# Substitutions in a minibinder against a bacterial (P)ppGpp synthase/HD superfamily hydrolase

Target sequence: MIDKARSFAVAAHGNQLYGDLPYHTHLDAVVGLLEPYGEQAQVIGYLHDVVEDTGVTITQVERLYGKLVADAVEILSDEEGENRALRKIKTYQKMARVKEELQIALVVKVADRLANVQACHEMHRLDKLAMYQKEHEVFRQSLYRPGLCEPLWEELEQAIQS

Starting binder sequence: NDDDEDNRGLDVELSETTEGGRRTRRATITGEKGHIIRVTMIIEPNRLTLRFEPGELTIEMVDDEKFPEEKLDRIWRELKRFAKEEVRRLQ

Predicted starting complex, target first:
Amino acid sequence: MIDKARSFAVAAHGNQLYGDLPYHTHLDAVVGLLEPYGEQAQVIGYLHDVVEDTGVTITQVERLYGKLVADAVEILSDEEGENRALRKIKTYQKMARVKEELQIALVVKVADRLANVQACHEMHRLDKLAMYQKEHEVFRQSLYRPGLCEPLWEELEQAIQS
Amino acid sequence: NDDDEDNRGLDVELSETTEGGRRTRRATITGEKGHIIRVTMIIEPNRLTLRFEPGELTIEMVDDEKFPEEKLDRIWRELKRFAKEEVRRLQ
């Protein structure tokens, strides 16, 4: 249930901000992009940062939302490491291995990236936009699958170039 | 360049080169069944580049804060450890 996932995520993120806005602003933007991809994608979209950013565990997500959702959220959670480049290598290697039913996590990640890039444009965050532009080739290499969420990829390519 | 002491079941070949203002550390990690992962750390005055092969992932951090040698060594040890774990996962 999408409404249940939204309420759960909003409560878990608490006072966390996205820029100057409540964190749910970001979650709502991500899920809005996921509407064409079904209820599961939208649930995962609301939950995609709860393990990374809050005290919620993968075990709790599995108990409440099932194994597929929990596995997708685990894939979407950033890897730990001494510095950002190292964390990204671990994360993108993980995503490059994703196959079959768990490719829904890749769809959510593309929507998440697109929402972040769009927010950079809306909020005039040129430093963060430059960061996304520099990493885009590796991001695409790791996550792109022919036929999977092509409309999101088209929007992302356009937003990255502008 | 310090070796990670847990090389059990792995053949680890290390090298370091310096070319102008660019220092490059390389590790080639080979498992018992022949799986190979290569990692590279390239250190330049304003740039740190990490590379992971296969998968051909290359991540740059430009306009970075300068890293003390101790931090560079920790990053290098962690990158090597990650590569060893990945080779073992493939076995």

All structures and effects on binding described here were computed predictions, and none was measured.

## 1. L79->M

With L79->M in place, predicted binding fell sharply, and the starting design remained the reference. Binder L79, in helix 1, had rested against target L86. With methionine there, no reliable binding pose emerged. Both side chains are hydrophobic, so the longer, more flexible methionine may have offered a less well-defined packing surface.

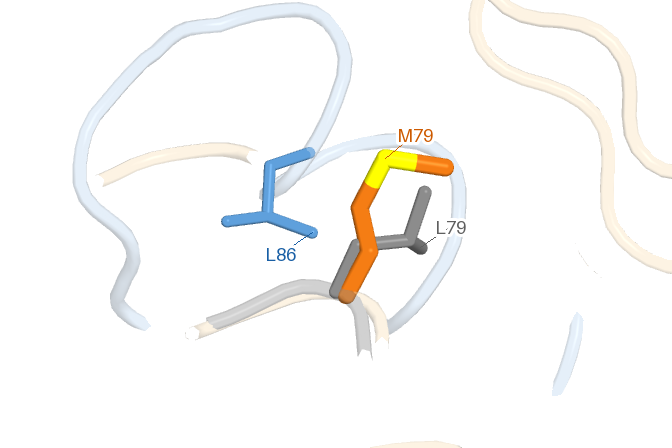
L79->M near target L86, with the variant laid onto the earlier pose, the old side chain in gray, the new one in orange and target residues in blue. Each close-up shows one of several predicted models, with close polar atoms joined by dashes; only those that persist from model to model count as bonds in the text.

## 2. F52->I

For predicted binding to the target, F52->I was harmful, and it was not kept. Binder F52, on strand 4, had lain against I89 and Q93 of a target helix. The isoleucine variant could not be placed with any certainty. Isoleucine is smaller and branches next to the backbone, which may have suited this surface poorly.

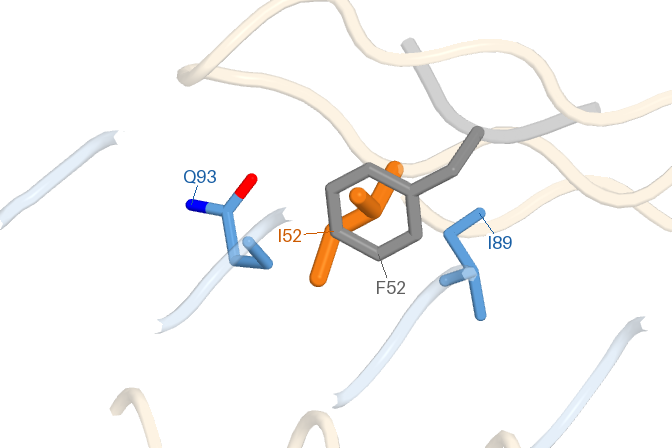
F52->I with target I89 and Q93.

## 3. M61->Q

Computed for M61->Q: tighter binding to the target, making this variant the reference. Binder M61, on strand 5, had only packed against target A85. Glutamine hydrogen-bonded to target N83 and the backbone of A85, and leaned on R84. Its amide probably suited the polar groups exposed where the target's loop enters the helix.

Elsewhere, binder I75 and E78 drew away from target E82, which cost some packing and a hydrogen bond but separated two negative charges.

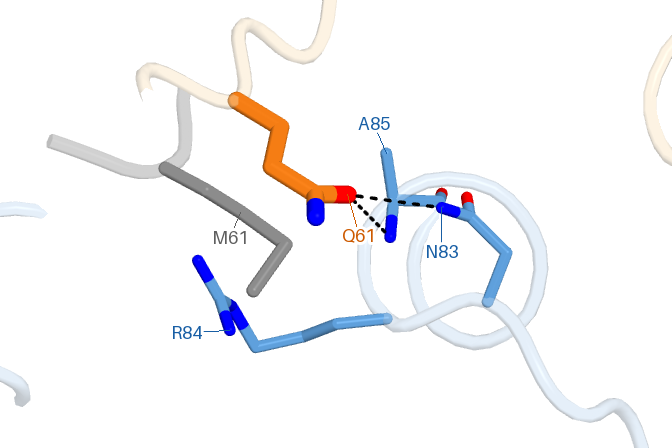
M61->Q with target N83, R84 and A85.

## 4. E86->W

E86->W, when placed in the reference, shifted predicted binding very unfavorably and was discarded. Binder E86, in helix 1, had formed a salt bridge with target R97 and packed against Q93. Tryptophan instead lay against target V138 and Q141 in a shifted pose. Although new contacts formed, binder L50 left target A85 and L86, and binder F52 left target I89. The lost charge pair may have helped to hold the binder in register.

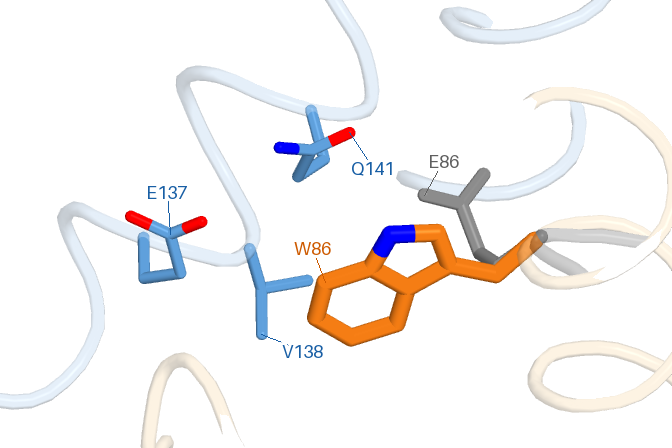
E86->W with target E137, V138 and Q141, the old binder laid onto the new pose.

## 5. L79->I

With L79->I in place, modelled binding fell, and leucine was retained. Isoleucine still touched target L86, and binder R74 gained packing against target E82, but binder F82 lost contact with target I89. The different branching may have disturbed the neighboring hydrophobic packing, although the contacts at position 79 itself did not explain the decline.

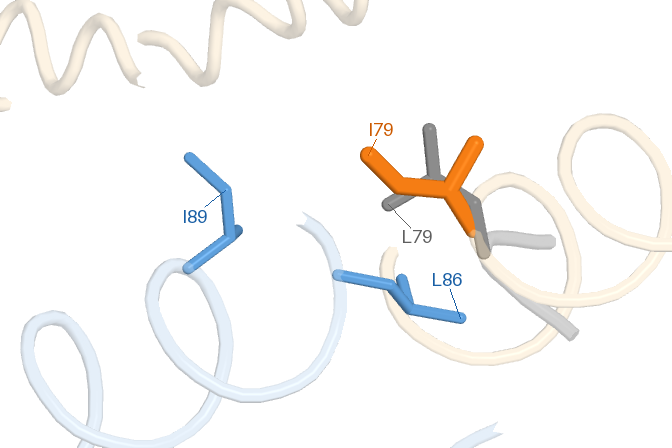
L79->I with target L86 and I89.

## 6. E56->L

For predicted binding to the target, E56->L was inconsequential, and the reference stood. This binder loop position only grazed target Q141 with either side chain. It was probably too peripheral for the exchange of a charge for a hydrophobic group to matter.

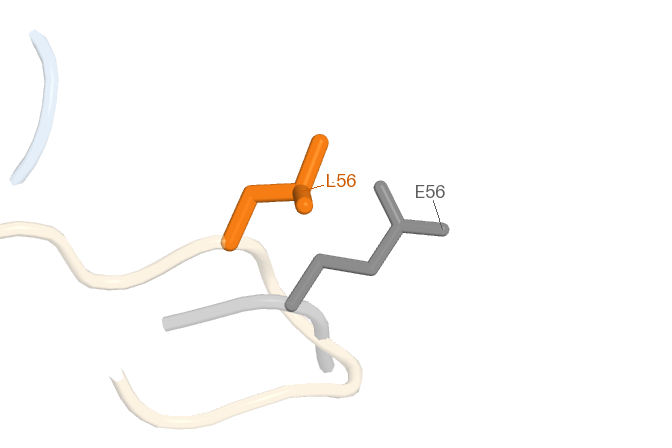
E56->L, with no target residue close enough to be drawn.

## 7. Q61->L

Computed for Q61->L: much weaker binding to the target, so glutamine stayed. The leucine variant had no dependable pose. Its side chain could not make the hydrogen bonds that binder Q61 had formed with target N83 and the A85 backbone, and may have left those polar groups covered but without partners.

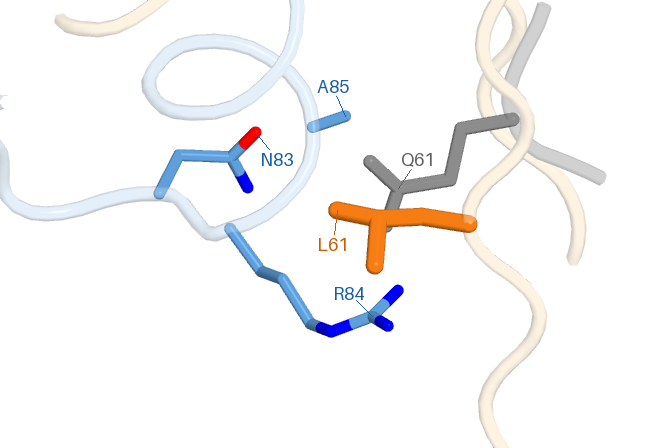
Q61->L with target N83, R84 and A85.

## 8. Q61->E

Q61->E, when placed in the reference, left predicted binding about where it was and was not adopted. Glutamate preserved the hydrogen bonds to target N83 and the A85 backbone, though not the packing against R84. The two side chains are alike in shape and both accept hydrogen bonds, which appeared to matter more than charge.

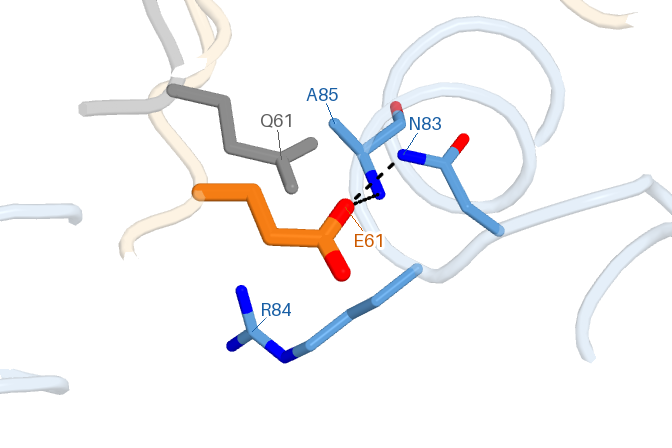
Q61->E with target N83, R84 and A85.

## 9. F52->L

With F52->L in place, predicted binding stayed roughly level, and the reference kept phenylalanine. Leucine maintained the contact with target I89 but gave up that with Q93, so an aromatic ring seemed dispensable. Leucine, like phenylalanine, branches farther from the backbone than the isoleucine of step 2, suggesting that shape was important here.

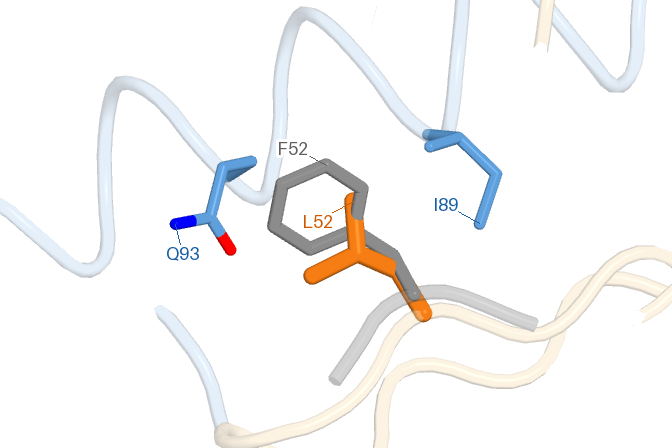
F52->L with target I89 and Q93.

## 10. L79->F

For predicted binding to the target, L79->F was beneficial, and it joined Q61 in the reference. Whereas binder L79 had reached only target L86, phenylalanine covered both L86 and I89, which lie about a turn apart on the target helix. The broad, rigid ring probably filled this hydrophobic patch better than leucine, isoleucine or methionine.

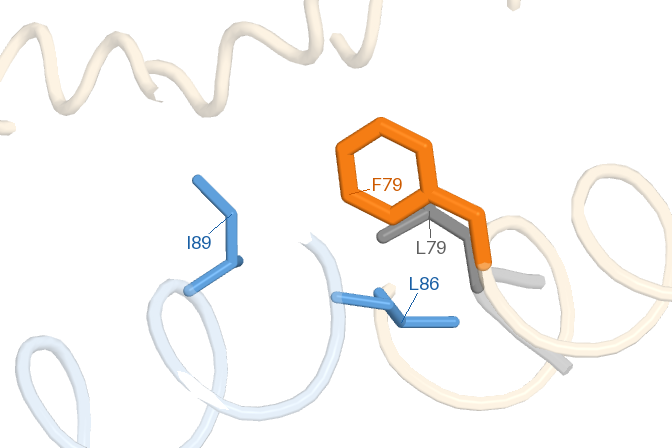
L79->F with target L86 and I89.

## 11. I75->K

Computed for I75->K: far weaker binding to the target, and the substitution was dropped. Binder I75, in helix 1, had sat against N83 in the target's loop. Lysine yielded no trustworthy pose, even with the acidic target E82 nearby. A flexible, charged side chain may have been a poor replacement for a nonpolar packing surface.

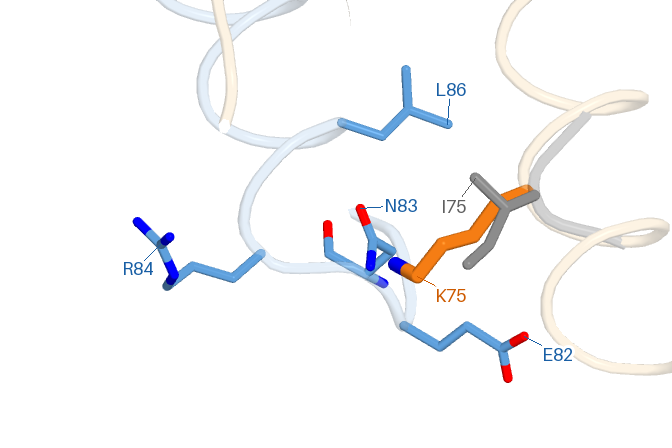
I75->K with target E82, N83, R84 and L86, the variant laid onto the earlier pose.

## 12. E86->S

E86->S, when placed in the reference, shifted modelled binding very unfavorably, so glutamate was retained. Binder E86 had paired with target R97 and hydrogen-bonded to Q93, whereas serine only brushed Q141. The pose moved: binder F52 exchanged target I89 and Q93 for V138, binder L57 met target K134 and E135, and binder L50 left target L86.

Both a small polar residue and the bulky tryptophan of step 4 had thus displaced the binder, pointing to the loss of glutamate's interactions as the shared cause.

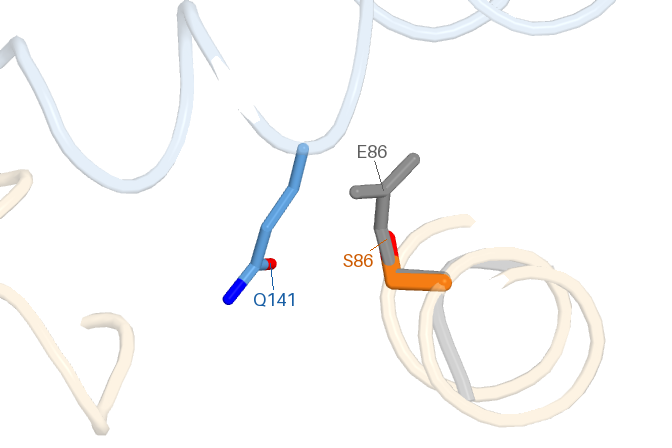
E86->S with target Q141, the old binder laid onto the new pose.

## 13. Q61->F

With Q61->F in place, predicted binding fell steeply, and the reference was unchanged. Phenylalanine made no lasting contact with the target, forfeiting glutamine's hydrogen bonds to N83 and the A85 backbone. Binder E86 also lost its hold on target Q93. Taken with the methionine, leucine and glutamate results, this suggested that position 61 was best served by a hydrogen-bonding side chain.

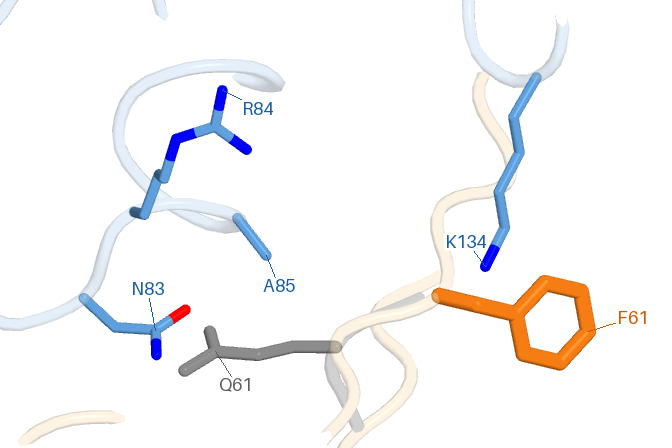
Q61->F with target N83, R84, A85 and K134.

## 14. L50->H

For predicted binding to the target, L50->H was very harmful, and it was not carried forward. Binder L50, on strand 4, had nestled against target A85, L86 and I89, all of them nonpolar. No convincing pose was found with histidine, whose polar ring probably lacked hydrogen-bond partners in this patch.

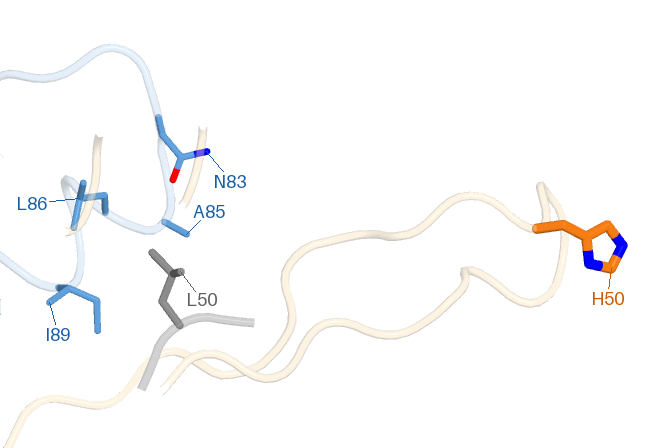
L50->H with target N83, A85, L86 and I89, the variant laid onto the earlier pose.

## 15. I75->Y

Computed for I75->Y: essentially unaltered binding to the target, so isoleucine stayed. Tyrosine kept the packing against target N83 and extended it to E82, without evident benefit. Beside the lysine result of step 11, this suggested that the position could accommodate extra bulk if the side chain was uncharged and largely nonpolar.

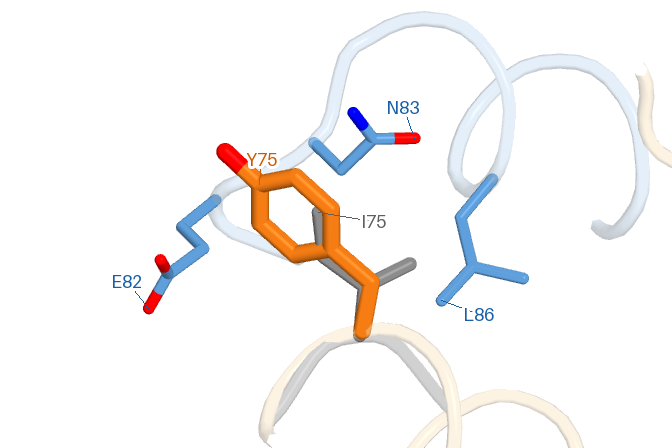
I75->Y with target E82, N83 and L86.

## 16. P54->V

P54->V, when placed in the reference, shifted predicted binding very favorably, and the variant became the new reference. Binder P54, on strand 4, had made no persistent target contact, and valine only skimmed target Q93.

The larger changes occurred on binder strand 5. There, L57 moved from target Y92 and Q93 to Q141, I59 left target A85 and gained Q93, and Q61 reached target K88. Valine's own contact hardly explained the gain. Proline restricts the backbone and lacks an amide hydrogen, so replacing it with strand-favoring valine may have let the neighboring strand settle better against the target.

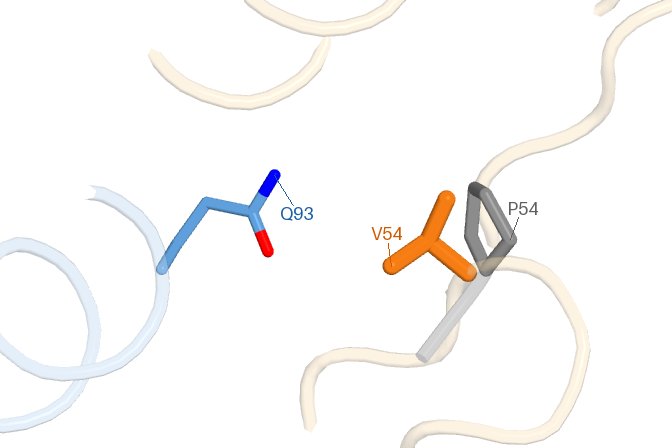
P54->V with target Q93.

## 17. V62->T

With V62->T in place, predicted binding stayed about level, and valine was kept. This residue of binder strand 5 hydrogen-bonded to target R84 through its own backbone, both before and after the substitution. Threonine resembles valine in shape, and its hydroxyl added no target contact, which probably accounted for the indifference.

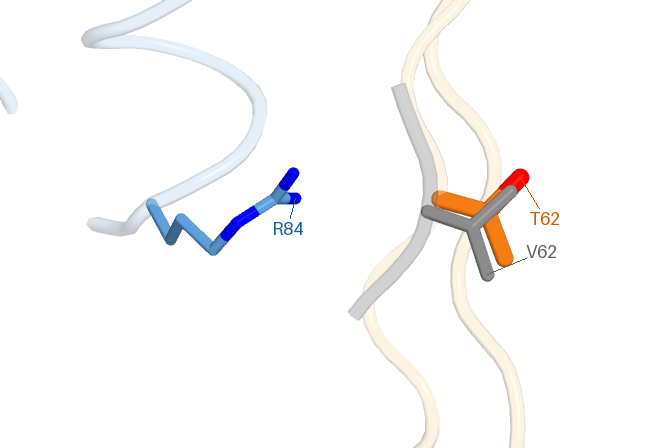
V62->T with target R84.

## 18. Q61->E

For predicted binding to the target, Q61->E was again inconsequential, and the reference was not replaced. In the reference carrying F79 and V54, binder Q61 hydrogen-bonded to target R84 and packed against A85, K88 and I89. Glutamate kept the packing but lost the hydrogen bond. It formed no salt bridge with target R84 or K88, though a general attraction to those positive charges may have offset the loss.

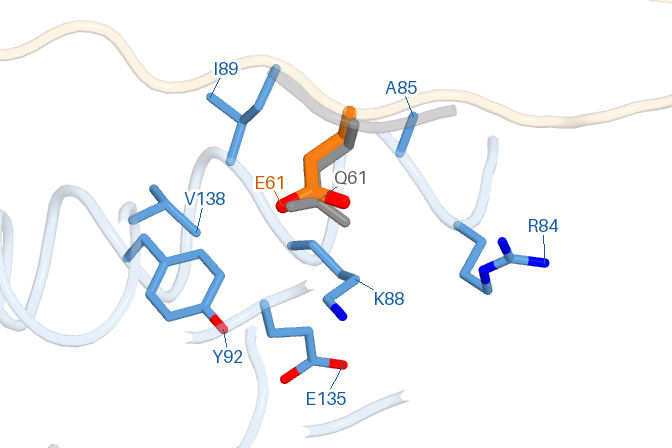
Q61->E with target R84, A85, K88, I89, Y92, E135 and V138.

## The best design and what the target favored

The best design combined M61->Q + L79->F + P54->V. It was predicted to bind far better than the starting design, with a well-defined modelled interface.

Final binder sequence: NDDDEDNRGLDVELSETTEGGRRTRRATITGEKGHIIRVTMIIEPNRLTLRFEVGELTIEQVDDEKFPEEKLDRIWREFKRFAKEEVRRLQ

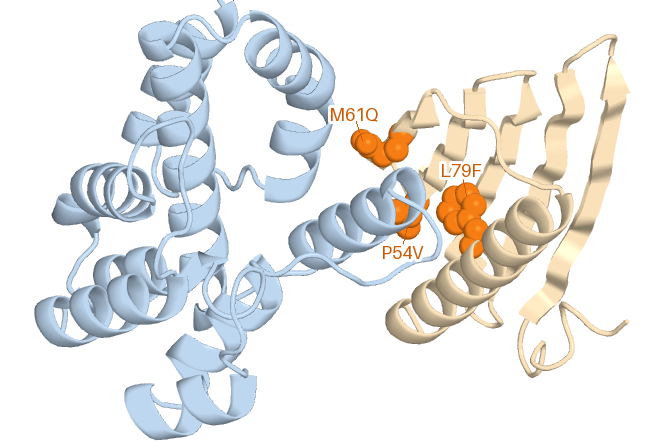
The whole final complex, with the target in pale blue, the binder in pale orange and the side chains that differ from the start as orange spheres.

The predictions favored a hydrophobic center covering target A85, L86 and I89, supplied by binder positions 50, 52 and 79. Leucine suited position 50, phenylalanine or leucine suited 52, and phenylalanine was the best residue tried at 79. Binder I59 extended this surface toward target Y92 and V138, but was never varied.

Polar contacts flanked that center. Near target N83 to A85, the predictions favored glutamine or glutamate at binder position 61. Farther along the target helix, they favored glutamate at binder position 86, paired with target R97 and Q93. Binder D63 and E78 also formed salt bridges, with target R84 and K90 respectively, although their contributions were untested. Against the target's E82 and N83 loop, binder position 75 accepted isoleucine or tyrosine. Valine was strongly preferred to proline at binder position 54, probably for its effect on the backbone, while the substitutions at 56 and 62 made little difference.

The binder changes to avoid, according to the predictions, were histidine at 50, isoleucine at 52, leucine or phenylalanine at 61, lysine at 75, methionine or isoleucine at 79, and loss of the acidic side chain at 86.